Engineer: The target is the MTTase N-terminal domain of tRNA-2-methylthio-N(6)-dimethylallyladenosine synthase from Bifidobacterium longum: GVFHIHTLGCQMNVHDSERIAGVLEANGYVPATEDQINDNDLDLLVLNTCAVRENAAERMYGTIGRFNRVKLVRPNLQIAVGGCMAQLDRKKIADTAPWVSAVFGTKNIEDLPKLLDQNRA

The starting nanobody, numbered sequentially along its chain, is: QVQLVESGGGVVQAGGSLRLSCAASGSTSFKFIVAWYRQAPGNVRRLVAAIDGGTGVANYEDSVRGRFTISRDNAENTVSLQMNSLKPEDTAIYYCNVLRFYVKGGDFYESWGQGTQVTVSS

Structure prediction before any mutation:
Amino acid sequence: GVFHIHTLGCQMNVHDSERIAGVLEANGYVPATEDQINDNDLDLLVLNTCAVRENAAERMYGTIGRFNRVKLVRPNLQIAVGGCMAQLDRKKIADTAPWVSAVFGTKNIEDLPKLLDQNRA
Amino acid sequence: QVQLVESGGGVVQAGGSLRLSCAASGSTSFKFIVAWYRQAPGNVRRLVAAIDGGTGVANYEDSVRGRFTISRDNAENTVSLQMNSLKPEDTAIYYCNVLRFYVKGGDFYESWGQGTQVTVSS
């Protein structure tokens, strides 16, 4: 599928974003073109979160909530949440945001393709 | 920045129909996710219907499914909500919402209209 990684927060997430992209590409995913990004024509959107700021959780949940509306009219779009904040709040994200297809942390980036397959509806 | 103007609200008897319209200014396209929300007095704003402006795929809250139809008119740059078989519980201020997700820019734009009153009398 076609993917894009949207990094929330700090520049320190650049290395994790590159790791995530590498894992996805190794599993048959293709990075979105600029036109696909601009038209939001994706199969997978990854929110790569940062935990370095005091309000990081509030910002992450606000962003996740906005994507609920997107899934209502694009039900095949998978949304994954990763990064430091997802590592800390994995269960809470899964419980409060059932529209999120996968939650992965910094320690299990390599599990992302499996998590996406398990939650494919 | 997109500016939204709702119209078409009013007073109608139960069983009647109204057609709400949402017009965008400052933008030439409704490629975004467009939604109608409603807020009854003393309640939170709740989703009614949403449409993908690009594909035309729509979804509805269960209580309005089969009675309401969201549609787009790209030539007029408008989104409409046709409301049939109206009930007193549909009485609310109806708000148009546009969610622009510009993925590359990292920006997430959301715009709301001012609202239009719908009152359904028995």

Analyst: All structures and binding outcomes here are computed predictions, and none comes from an assay.

Engineer: Does K104R, in the binder's CDR3, leave predicted binding intact?

Analyst: Yes, essentially untouched. The lysine forms a salt bridge with target E34, while the arginine keeps the charge but finds no lasting partner. Binder K31 also meets target D39. The bridge appears dispensable here, and the starting design remains the parent sequence.

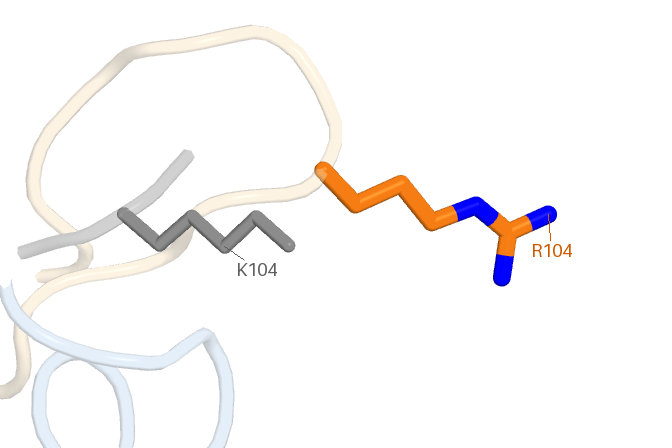
K104R is shown with the old binder laid onto the new pose, the old side chain gray and the new orange; target residues, blue in close-ups, are too distant to appear. Dashes in these pictures mark polar contacts in a single prediction; the text goes by what most predictions agree on, which may be fewer bonds.

Engineer: Rate N59L with Y102H: helps, hurts, or neutral?

Analyst: Hurts, by prediction, so neither is kept. In CDR2, leucine gives up the asparagine's hydrogen bond to the backbone of target L72 and rests against L72 and V73, while binder V57 loses V73. In CDR3, histidine loses the tyrosine's faint contact with target N38. Either substitution could be responsible.

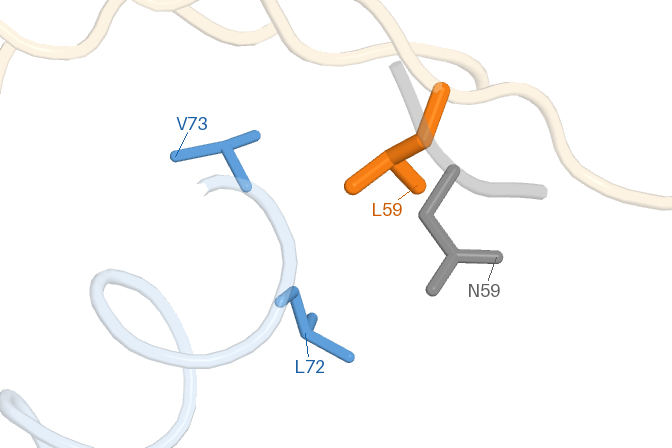
Binder N59L is shown beside target L72 and V73.

Engineer: Is the F108N mutant better, worse, or the same as the parent sequence?

Analyst: About the same in predicted binding, and it is not adopted. The CDR3 ring lies against target R66, whereas asparagine has no stable contact. New packing elsewhere, including binder L99 against target F67, may compensate.

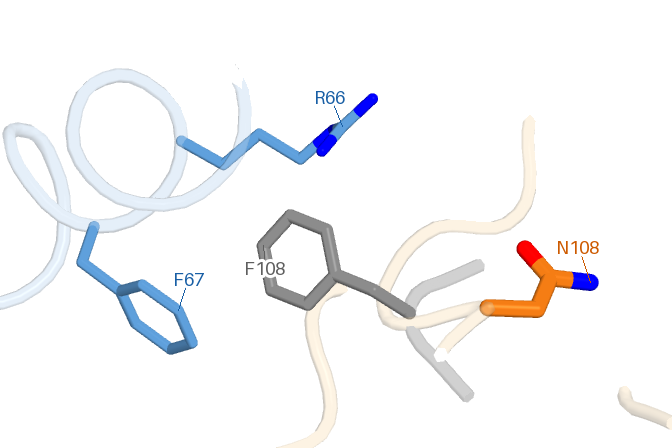
Binder F108N is shown with target R66 and F67.

Engineer: Is the N59F mutant predicted to bind more strongly?

Analyst: No, it appears comparable, so the parent sequence stands. Phenylalanine still leans on target L72, but its side chain cannot hydrogen bond to that backbone. This suggests the bond is not essential, and that its loss alone may not explain the earlier N59L mutant.

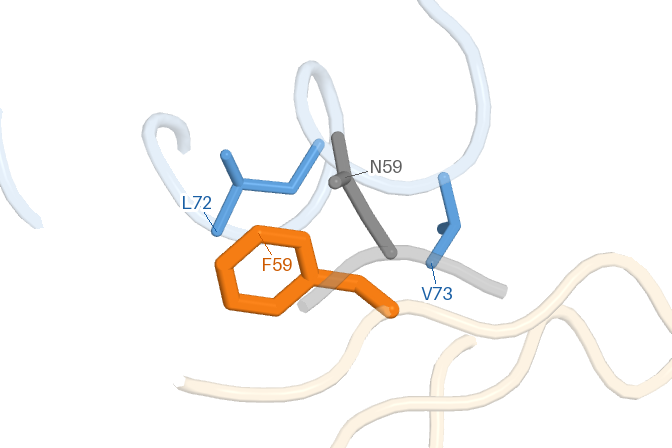
Binder N59F is shown beside target L72 and V73.

Engineer: Does F101H with K104H help or hurt?

Analyst: Neither, in the prediction, and the pair is left out. CDR3 position 101 trades hydrophobic packing on target L45 and F67 for contact with H4 and I37, perhaps an even exchange. Position 104 again loses its salt bridge to target E34 without an evident cost.

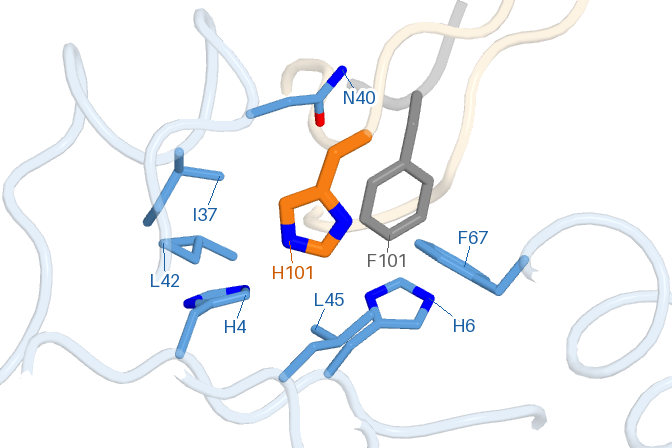
Binder F101H is shown among target residues including H4, I37, L45 and F67.

Engineer: Would F108W with E110Q help or hurt the interaction?

Analyst: Neither, really, as modelled. Tryptophan lies on target R66 as phenylalanine does, and neutral glutamine replaces the salt bridge to target R69 with a hydrogen bond. The binder also shifts, bringing its F32 against target D39 and N40 while its L99 and V103 lose some packing. The parent sequence is unchanged.

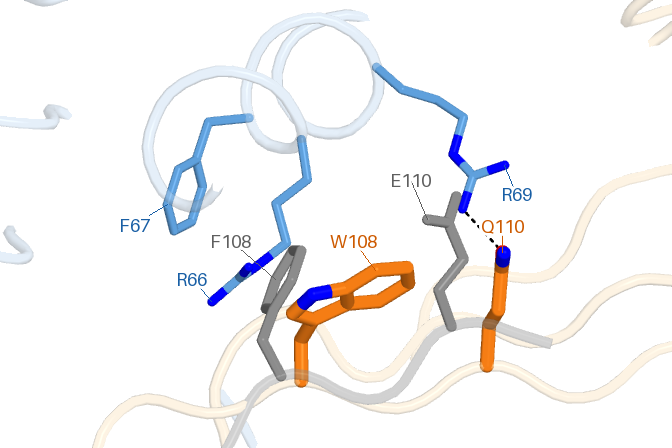
Binder F108W and E110Q are shown with target R66, F67 and R69.

Engineer: Does L99R with F108V leave binding intact?

Analyst: No, it is predicted to impair binding, and both are dropped. Leucine 99 in CDR3 rests against target R66 and R69. Arginine there hydrogen bonds to the R66 backbone but puts a positive charge beside R69, and the binder repositions. Valine 108 still reaches R66. Repulsion is a plausible cause, though the smaller side chain at 108 may contribute.

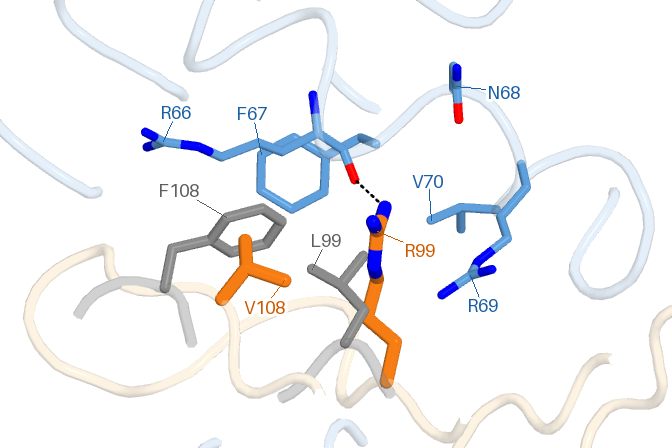
Binder L99R and F108V are shown along target residues R66 to V70.

Engineer: How do you rate F101Y with G105T: helps, hurts, or neutral?

Analyst: Helps, according to the prediction, and this mutant becomes the parent sequence. Tyrosine keeps the ring against target F67, adds packing on N40 and V70, and makes a hydrogen bond to R74 and a backbone hydrogen bond with N40. Threonine 105 just grazes target H6, where glycine has no lasting contact. A ring with a polar tip seems suited to this partly hydrophobic, partly polar patch, but neither substitution is tested alone.

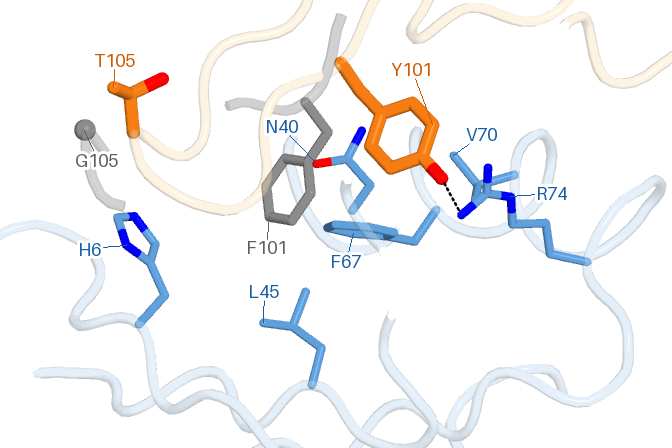
Binder F101Y and G105T are shown with target H6, N40, L45, F67, V70 and R74.

Engineer: Is the mutant with S29L and V103A better, worse, or the same as that parent sequence?

Analyst: Better in predicted binding, and both carry forward. CDR1 position 29 has no stable target contact before or after. Valine 103 sits against target I37, N40, L42 and L45, with a backbone hydrogen bond to N40; alanine exchanges these for a backbone hydrogen bond to H4. Binder R100 gains a hydrogen bond to the backbone of target N38, and binder E110 a salt bridge to target R66. The smaller residue may let CDR3 settle differently, although a contribution from S29L cannot be excluded.

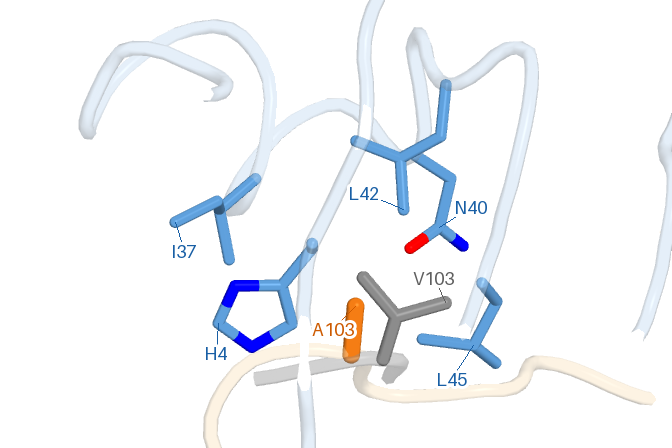
Binder V103A is shown with target H4, I37, N40, L42 and L45.

Engineer: Is the mutant with L99I and T105I predicted to bind more strongly?

Analyst: No, it appears to bind more weakly and is discarded. Isoleucine 99 keeps the contact with target R69, but position 105 loses a backbone hydrogen bond it has to target H6 in the current parent sequence. Binder Y101 loses its own to target N40, though binder R100 gains a salt bridge to target D39. The loop may rearrange unfavorably through either substitution.

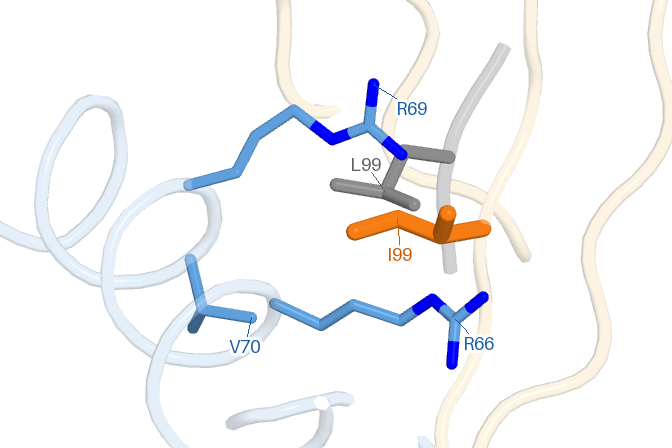
Binder L99I is shown beside target R66, R69 and V70.

Engineer: Does F108V with E110D help or hurt?

Analyst: Hurts, in the prediction, so both are left behind. Phenylalanine 108 now covers target T63, R66 and F67, while valine reaches only R66. Aspartate is one carbon shorter than glutamate and loses the salt bridges to target R66 and R69, merely brushing R66. Reduced reach at either or both positions probably accounts for it.

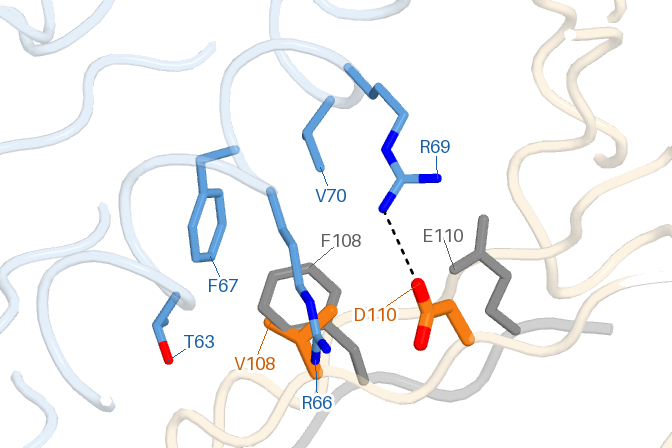
Binder F108V and E110D are shown with target T63, R66, F67, R69 and V70.

Engineer: Would G106L help or hurt the interaction?

Analyst: It is predicted to help, and it joins the parent sequence. Glycine in this CDR3 position only skims target H6. Leucine nestles against target H6 and L47 on the strands and T63 and F67 on a helix. As the sole substitution it earns the credit, probably because it fills a largely hydrophobic space that glycine leaves open.

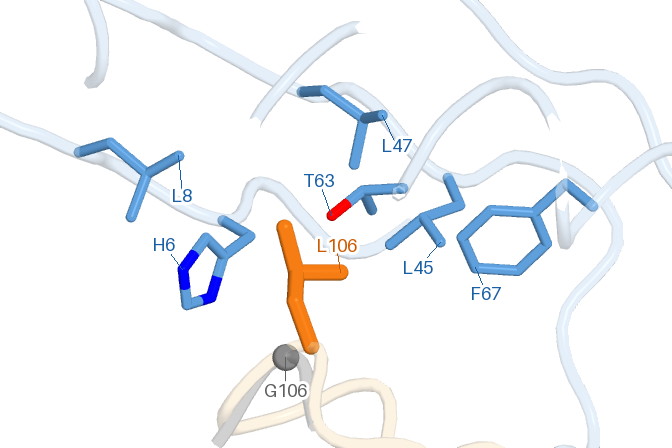
Binder G106L is shown among target H6, L8, L45, L47, T63 and F67.

Engineer: Does N59G with Y101K leave binding intact?

Analyst: No, predicted binding is severely impaired, and the parent sequence stays. Glycine loses the hydrogen bond and most of the contact with target L72. Lysine hydrogen bonds to target N40 but lacks the ring's packing on N40, F67 and V70, and other CDR3 contacts fall away. Losing the ring is a likely cause, though a more flexible CDR2 could add to it.

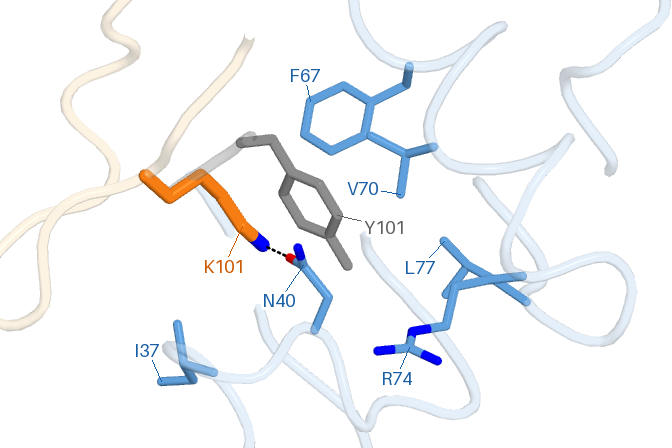
Binder Y101K is shown with target residues including N40, F67, V70 and R74.

Engineer: Rate R100Y with Y101Q: helps, hurts, or neutral?

Analyst: Hurts badly, as computed, and neither is kept. Position 100 still hydrogen bonds to the backbone of target N38. Glutamine 101 retains the backbone hydrogen bond to target N40 and contact with F67, but loses the packing on N40 and V70. This again points to the ring at 101, although R100Y may share the blame.

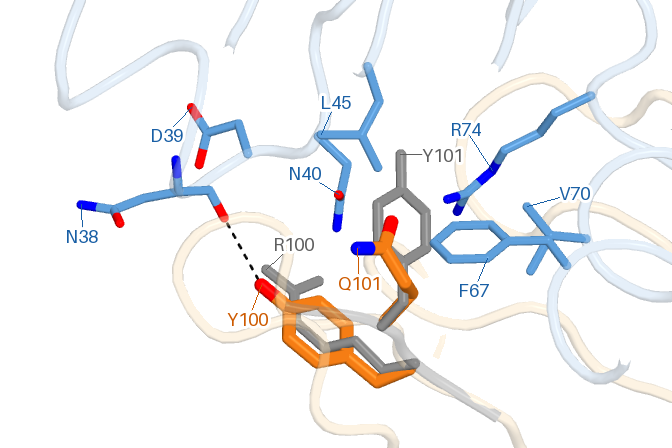
Binder R100Y and Y101Q are shown with target residues including N38, N40, F67 and V70.

Engineer: Is the T105Q mutant better, worse, or the same?

Analyst: About the same, by prediction, so threonine stays. Both residues make only glancing contact with target H6, suggesting that this side chain now contributes little directly.

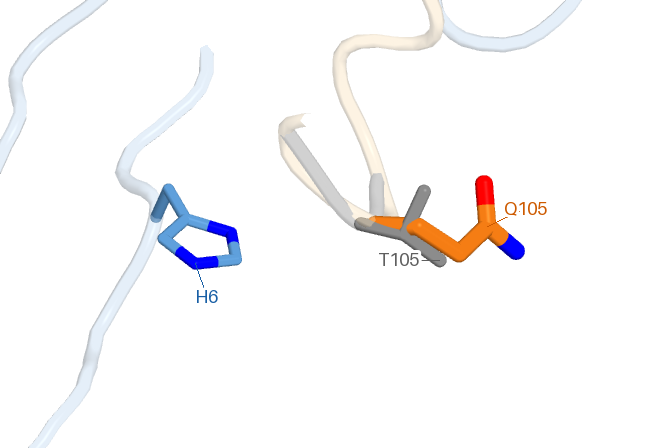
Binder T105Q is shown beside target H6.

Engineer: Is the mutant with N59L and N97R predicted to bind more strongly?

Analyst: No, it appears to bind far more weakly and is set aside. Leucine 59 again lies on target L72 and V73 without the hydrogen bond. In CDR3, asparagine 97 hydrogen bonds to target R69, whereas arginine confronts it with a like charge. Binder framework residue Y37 also loses its hydrogen bond and packing with R69. Disruption around R69 seems the likelier cause, but N97R is not isolated.

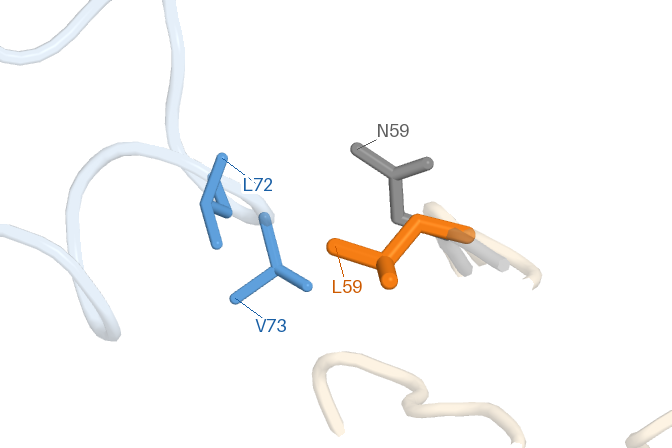
Binder N59L is shown with target L72 and V73.

Engineer: Does L99M help or hurt?

Analyst: Neither, as modelled, so leucine remains. Methionine keeps the contact with target R69 and extends to V70, while binder Y37 loses its packing on R69. Another uncharged, hydrophobic side chain seems to serve about as well.

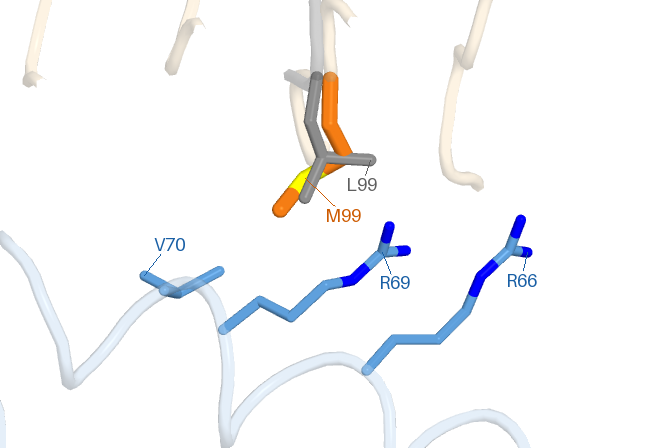
Binder L99M is shown beside target R66, R69 and V70.

Engineer: Which design is best overall?

Analyst: The one carrying S29L, F101Y, V103A, G105T and G106L. It is predicted to bind far better than the start, and its interface is modelled with confidence.

Its sequence is: QVQLVESGGGVVQAGGSLRLSCAASGSTLFKFIVAWYRQAPGNVRRLVAAIDGGTGVANYEDSVRGRFTISRDNAENTVSLQMNSLKPEDTAIYYCNVLRYYAKTLDFYESWGQGTQVTVSS

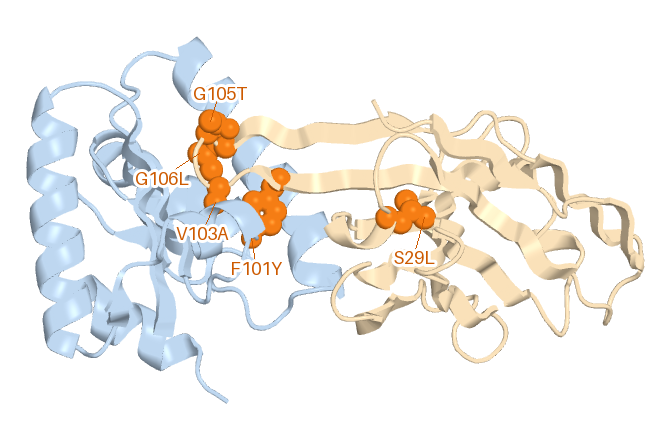
The final complex is shown with the target pale blue, the binder pale orange and the side chains that differ from the start as orange spheres.

Engineer: What does this target want from a binder?

Analyst: The predictions favor an interface carried mainly by CDR3. The clearest preference is for leucine over glycine at binder 106, between the target's strands and helix. They also favor a ring at 101, with tyrosine against target N40, F67 and V70, and accommodate a small alanine at 103, though that evidence comes from paired substitutions.

Around target R66 and R69, the favored binder offers hydrogen bonds from Y37 and N97, a hydrophobic side chain at 99, phenylalanine at 108 and the reach of glutamate at 110. Binder I33, D52, V57 and N59 hold the neighboring stretch from target V70 to R74. Binder positions 59, 104, 105 and 108 each tolerate some substitutions.

The predictions argue against positive charge at binder 97 or 99 beside target R69, against shortening 108 and 110 together, and against replacing the ring at 101 with a flexible polar chain.